# Nanobody swaps against an N-acetyltransferase

The target is an N-acetyltransferase from the Bacteroidota/Chlorobiota group.

Target sequence: MNKLSRPIILHGEKVSLLPLEKSHFENLIALAKEKSIWQHYTIDGSDPEVLGQSLNSSLTDTLQYPFVIMLRETGTVIGSTRFLDIQPDHNKLEIGWTWLHPDYWHTKINTECKLMLLTFCFEELMVSRVQLKTDENNIRSRKAILKIGAQFEGLLRNDMIRHNGTKRNSAYFSIIDTEWHEVKEKLIALLS

Starting nanobody, numbered sequentially like the target: QVQLVESGGGSVQAGGSLRLSCAASGSTSSFFAVGWFRQAPGKEREGVAALIPKADTAYYANSVKGRFTVSLDNAKNTVYLQMNSLKPEDTALYYCAALSRDPKYTVSASDYDYWGQGTQVTVSA

Predicted complex (target, then binder):
């Protein structure tokens, strides 16, 4: 996993994933004002100060690698995603903290982002496991994760506290190295 | 088809400076990203610098941060790498690369569409 020590720029057909920089914060904060993005998150990212602190923390945390999602044609920042829980000793990481402005929720952009990230994980980093998790009650996210071919592993009870103070059960999913070829084919088919 | 041609390589003593140029045969305004890579003998090719012109954002490898600067002159269709405070470990073949904004390419992680042939930089102690 030494490739995470240098800038990672991933290129897809419609979008690119770029390492997060402080110069991106203003654009992300503006996009994040849509409160519905944050319903299932531990923070209220519609608050500029709260989001700014989370973005700053991600730049210094050695267990995270944050990206911005940018349209290739226009250079417009449209959301963010991250590698999380990076564990080189166990050859695994999580993909998460993925959000897009709602204008892009019913597009193929999230699917393309997953294809780019998972291709990098399994074909460049050579990880054994990529995990994904979401709020048990986030039906949209759970359906999207299953659709790409990830396997449900279970619920972690009282895993987190939502920003409104309620307890969150988290649904855990994974993709492992022996499954990657099949998952990749599903992702490519979803983009056609 | 875009062609990229590097120039400006050569030999220099440690502490010196060089500026690499990368002339593009087409308009650089059509690029989403431009970058510089290097490969020392017996080592893997590594990214040195990248520029995303629309975002006005540049990225650098930790080993060159603060010493190297990437830039783009769209009027001359030329990408530059200014290399200051050069060290012997900067000795390598340096490549220019570009990624088109045209979405006709299939998804390819970490790959650029166009590559130059390279220019040698040698830094003596």

All structures, and all verdicts on whether a swap strengthens or weakens binding, come from computation rather than measurement.

## CDR2 and CDR3

Trial 1. The starting design, our first reference, has no reliable pose to read contacts from. What follows from swapping K to T at position 54 and Y to M at position 59, both in CDR2?

Prediction: The variant is predicted to bind worse. Its placement is also uncertain, and neither swap can be blamed individually.

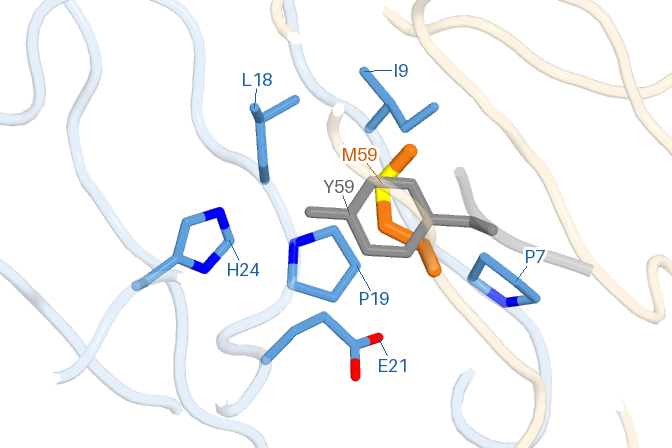
Y to M at position 59 near target P7, I9, L18 and P19, with the old side chain gray, the new one orange and the target's residues blue. These views use one predicted model apiece and draw its polar contacts as dashes; the text counts only contacts that most of the models share.

Trial 2. How does the reference respond to D to E at position 102, in CDR3?

Prediction: Lengthening this acidic side chain is computed to be unfavorable. Without a dependable pose, contacts cannot say why.

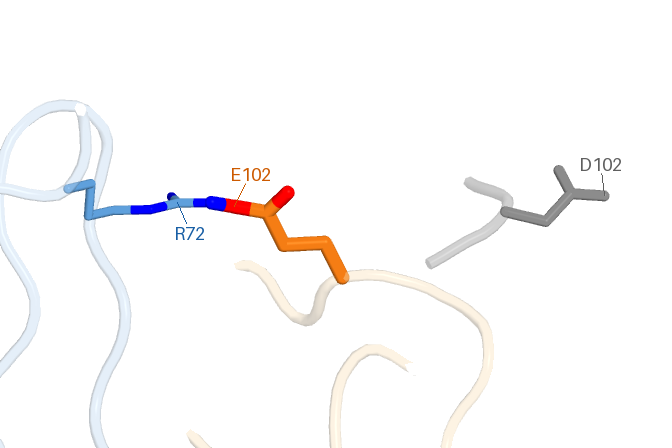
D to E at position 102, overlaid beside target R72.

Trial 3. What about T to R at position 57, which adds a long, positive side chain to CDR2?

Prediction: The swap is predicted to be harmful, and the pose remains unresolved. The starting design stays the reference.

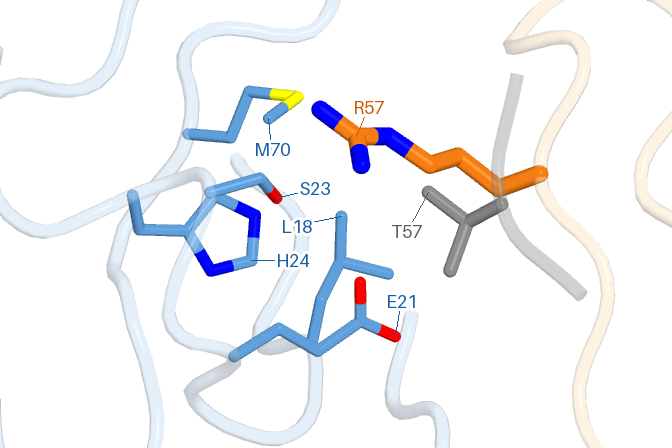
T to R at position 57, overlaid near target L18, E21 and H24.

Trial 4. What does removing a methyl group do, with T to S at position 106 in CDR3?

Prediction: The variant is predicted to bind far better and becomes the reference. A pose now emerges, but S106 has no consistent contact with the target, so any effect may be indirect, perhaps through loop shape.

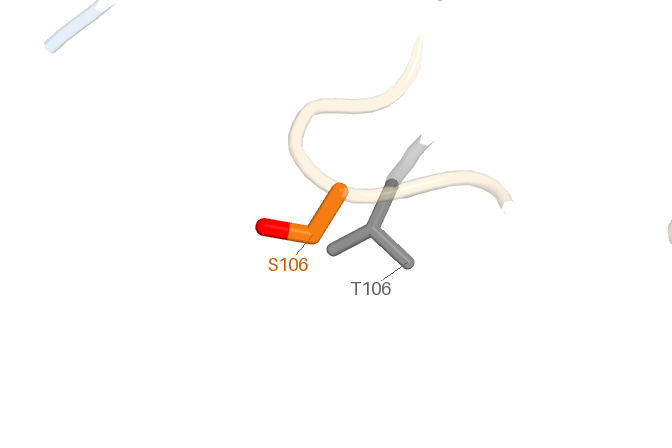
T to S at position 106, with no target residue close enough to draw.

Trial 5. Binder K104, in CDR3, only grazes target E13 and R72. How does K to Y at position 104 fare?

Prediction: It is computed to be strongly unfavorable, and the pose becomes unreliable. Possibly the loop, with its present sequence, cannot position a bulky ring.

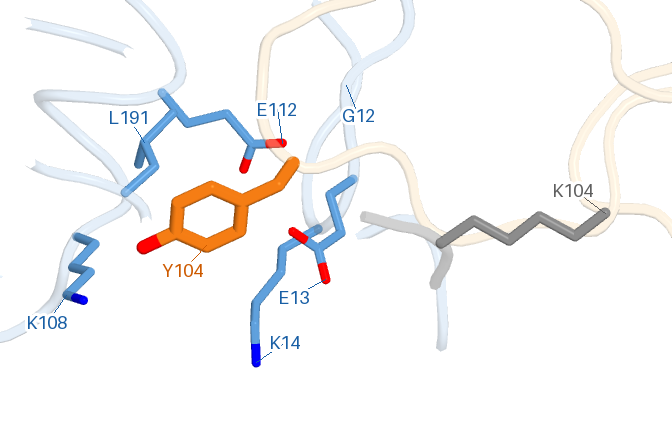
K to Y at position 104, overlaid near target G12, E13, E112 and L191.

Trial 6. Binder Y59 lies against target P7, I9, L18, P19 and E21, and hydrogen-bonds to the P19 backbone. What happens with Y to W at position 59?

Prediction: This variant is predicted to bind far worse, with no trustworthy placement. Tryptophan is larger and lacks the hydroxyl, so it probably cannot reproduce tyrosine's fit and hydrogen bond.

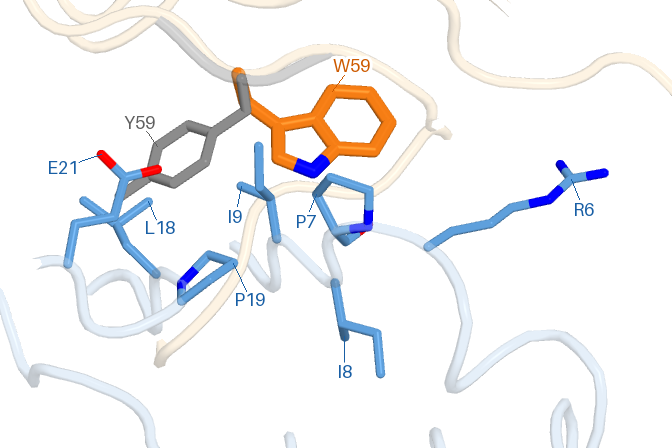
Y to W at position 59, overlaid near target P7, I9, L18 and P19.

## Around target I9 to E13 and R72 to G75

Trial 7. Binder D102 has a backbone hydrogen bond with target R72, while binder Y105 rests on target E13 and L191. What comes of D to N at position 102 with Y to Q at position 105?

Prediction: The pair is predicted to be helpful and joins the reference. N102 only brushes target R72, and Q105 target E13, but binder S110 gains a backbone-to-backbone hydrogen bond with target H11. The loop may be settling differently; neither swap can be credited alone.

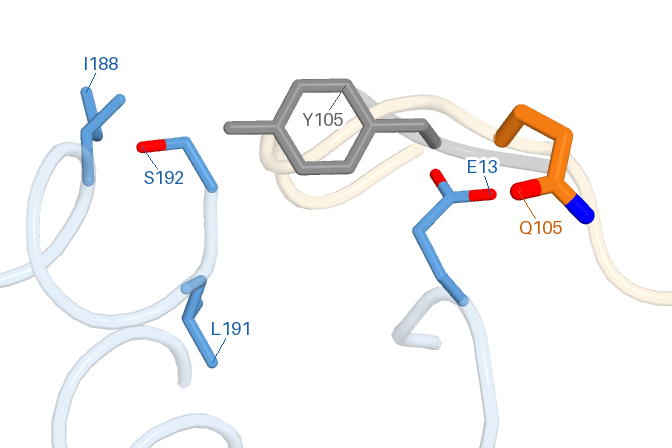
Y to Q at position 105, with target E13, I188 and L191.

Trial 8. Binder A33, in CDR1, grazes target H11. Binder R101 hydrogen-bonds to the target's E73 backbone, P103 lies on target E13, and K104 skims that same residue. What is the effect of A to I at position 33, R to K at 101, P to G at 103 and K to Y at 104?

Prediction: Together they are computed to be favorable, giving a new reference with a shifted pose. I33 meets target I9, K101 makes backbone hydrogen bonds with target H11 and R72, and G103 pairs with the H11 backbone. Y104 nestles against target G12, E112, L115 and M116, hydrogen-bonding to E112. Some contacts disappear, including binder L99's with target R72.

The same tyrosine was predicted to be harmful in trial 5, so context matters. Flexible glycine in place of proline may let the ring reach the helical patch, though no trial isolates this.

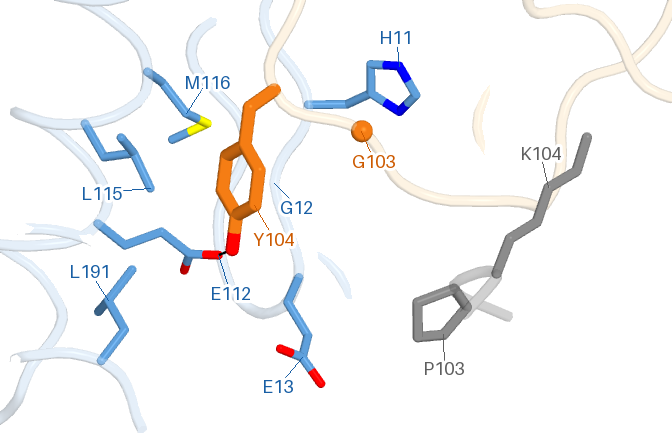
K to Y at position 104 and P to G at 103, overlaid with target H11, G12, E112, L115 and M116.

Trial 9. Binder K54 touches target E73 and T74 and hydrogen-bonds to the E73 backbone. How does K to I at position 54 compare?

Prediction: It is predicted to bind worse, so lysine stays. I54 contacts target T74 and G75, but its side chain cannot donate a hydrogen bond and has no charge to complement E73, which plausibly explains the loss.

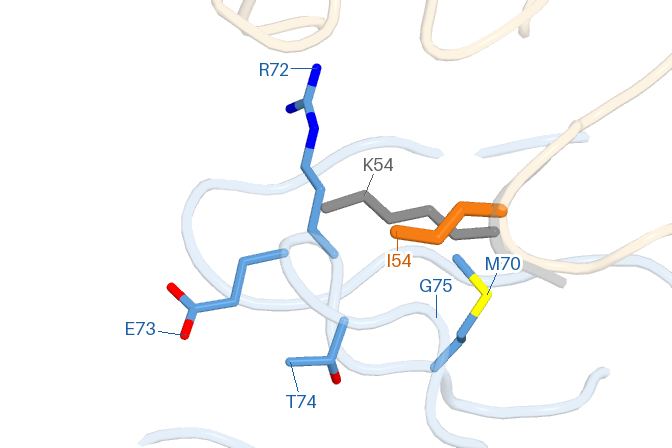
K to I at position 54, with target E73, T74 and G75.

Trial 10. Binder I33 sits against target I9. What does I to R at position 33 do?

Prediction: The swap is predicted to be very harmful, leaving no dependable pose. A long, charged side chain is probably a poor partner for this hydrophobic spot.

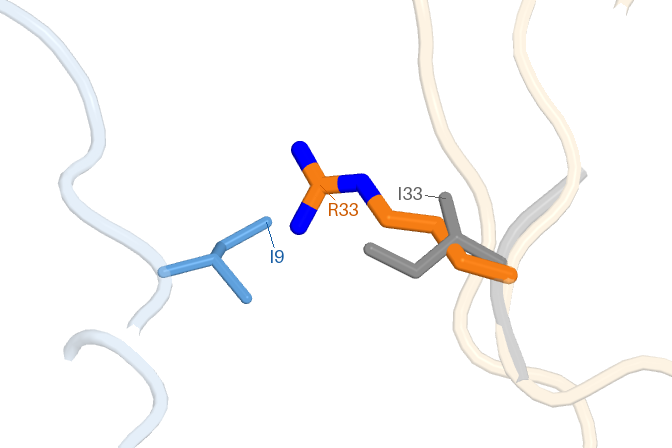
I to R at position 33, overlaid beside target I9.

Trial 11. Binder F32, in CDR1, contacts target I9, H11, S16, M70 and R72, and binder N102 contacts target G12 and E13. What results from F to W at position 32 with N to D at 102?

Prediction: The combination is computed to be strongly unfavorable. W32 touches target H11 and M70 and hydrogen-bonds to H11, while D102 forms a salt bridge with target R72. However, binder I52 leaves target M70, and binder K54 loses its packing on target E73 and T74. The new polar bonds apparently cannot offset the lost packing, and either swap could be responsible.

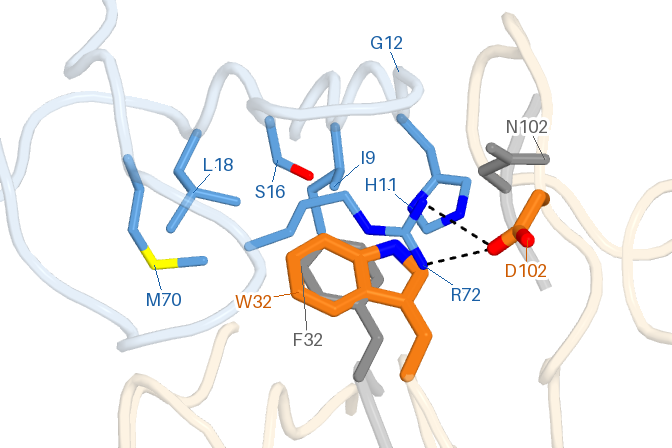
F to W at position 32 and N to D at 102, with target I9, H11, M70 and R72.

Trial 12. Binder V107, in CDR3, pairs its backbone with that of target I9 and leans on I9 and H11. What about V to G at position 107?

Prediction: The variant is predicted to bind far worse. G107 makes only glancing contact with target I9 and L10, and the backbone pairing disappears. Valine likely supplies both hydrophobic contact and a preference for an extended backbone.

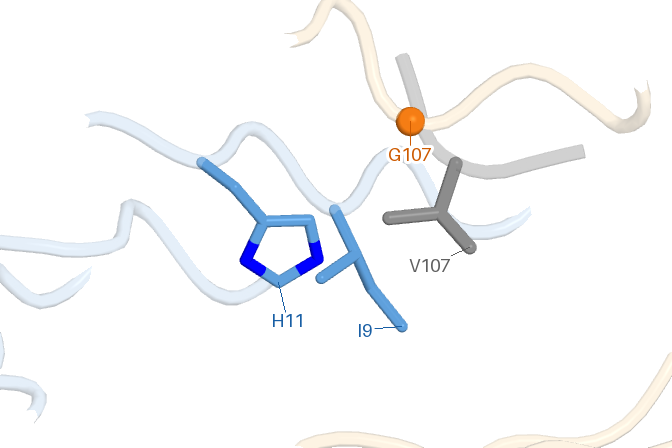
V to G at position 107, with target I9 and H11.

Trial 13. Binder Y59 still covers target P7, I9, P19 and E21 and bonds to the P19 backbone. How does Y to N at position 59 fare?

Prediction: It is predicted to be very harmful, and the pose becomes uncertain. Asparagine can hydrogen-bond but lacks the ring and the reach. Alongside the tryptophan result, this suggests a site closely matched to tyrosine.

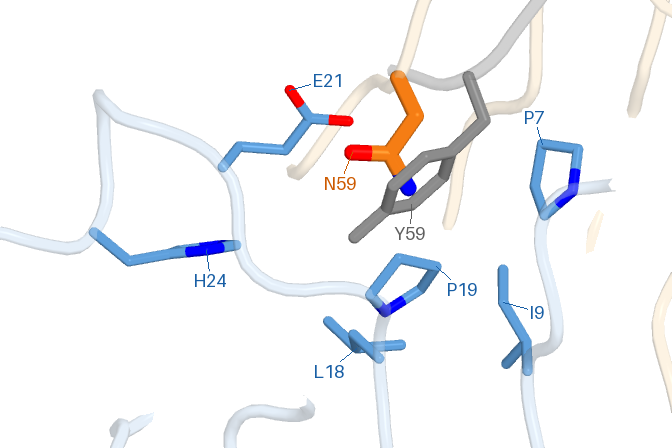
Y to N at position 59, with target P7, I9, P19 and E21.

## CDR3 by the target's helices, and neighboring loops

Trial 14. Binder P53, in CDR2, has no lasting target contact, and binder Q105 hydrogen-bonds to target E123. What follows from P to V at position 53 with Q to S at 105?

Prediction: The pair is computed to be favorable and is carried forward. V53 also lacks steady contact, but S105 and Y104 now both pair with the target's H11 backbone, and binder I52 gains contact with target I9. Binder F32 loses its packing on target I9 and M70. Closer backbone pairing may explain the gain, although the swaps are not tested separately.

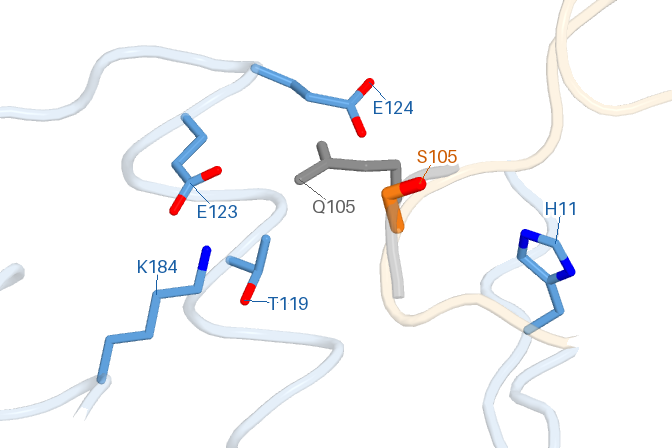
Q to S at position 105, with target H11, E123 and E124.

Trial 15. Binder N102 touches target E13, while G103 and S105 pair with the backbones of target G12 and H11, respectively. Binder S106 lies on target F120 and hydrogen-bonds to E124. What happens with N to D at position 102, G to S at 103, S to N at 105 and S to F at 106?

Prediction: This variant is predicted to bind far worse, so the reference stands. The pose shifts, and F106 takes over the target patch of G12, E112, L115 and M116. D102 has no steady contact, S103 makes a backbone hydrogen bond with target R72, and N105 merely grazes target H11. Binder positions 103 to 105 all lose their backbone pairing, a likely cost that no single swap can be blamed for.

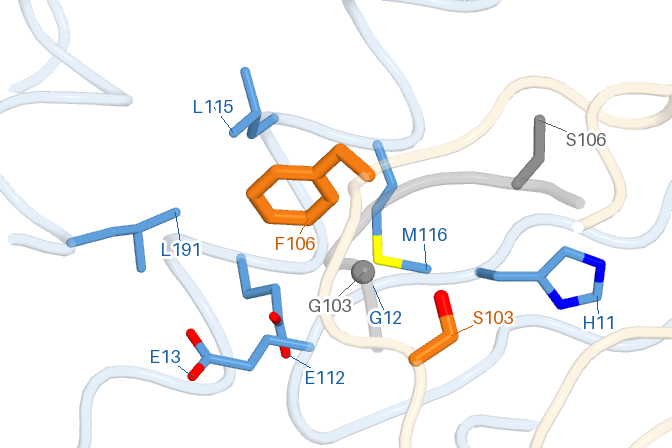
S to F at position 106 and G to S at 103, overlaid with target H11, G12, L115 and M116.

Trial 16. Binder F31, in CDR1, makes no consistent target contact. What does F to I at position 31 do?

Prediction: It is predicted to be helpful and is kept. I31 has no steady contact either. Binder F32 regains target M70 but leaves H11, and binder I33 leaves target I9, so the contacts do not clearly explain the gain.

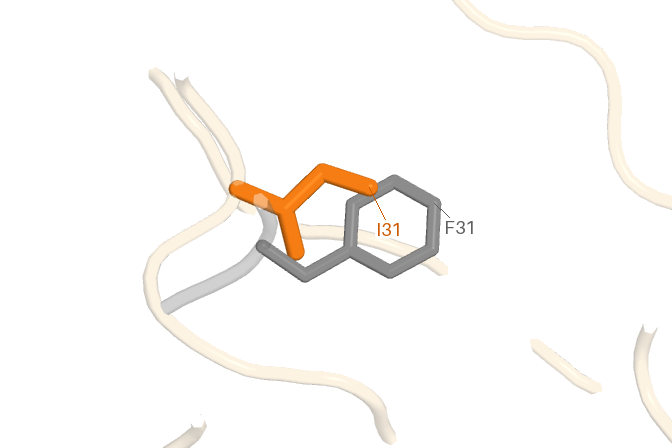
F to I at position 31, with no target residue close enough to draw.

## What the target wants

The trial 16 design is the best overall, with a confidently modelled interface and far better predicted binding than the start.

Its sequence: QVQLVESGGGSVQAGGSLRLSCAASGSTSSIFIVGWFRQAPGKEREGVAALIVKADTAYYANSVKGRFTVSLDNAKNTVYLQMNSLKPEDTALYYCAALSKNGYSSVSASDYDYWGQGTQVTVSA

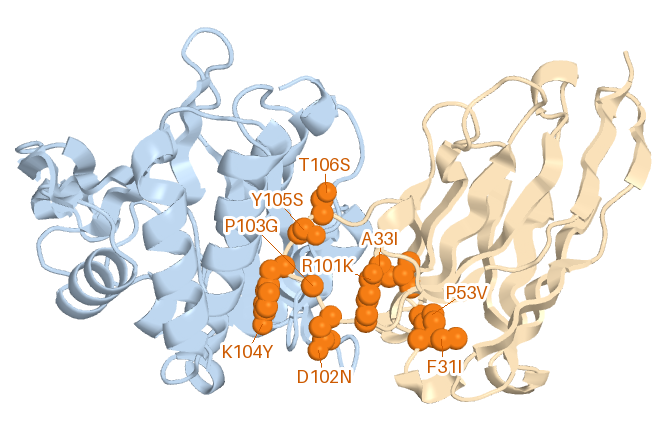
The final complex, with the target pale blue, the binder pale orange and side chains that differ from the start as orange spheres.

The predictions favor a CDR3 whose backbone pairs with target I9, H11 and G12, through binder G103, Y104, S105 and V107. In the best design, position 102 is neutral asparagine and positions 103, 105 and 106 are small, with S106 bonding to target E124. Valine at 107 supplies hydrophobic contact, and Y104 reaches target E112, L115 and L191, though it is favored only after other swaps.

Outside CDR3, the predictions favor tyrosine at 59 over target P7, I9, L18 and P19, and lysine at 54 beside target E73. Hydrophobic binder F32 and I52 cover target M70.

They disfavor arginine at binder position 33, isoleucine at 54, tryptophan or asparagine at 59, and glycine at 107. Every swap to an acid at 102 also comes with worse predicted binding, though mostly alongside other swaps. A new salt bridge or a buried ring appears to be a poor trade when existing packing or backbone pairing is lost.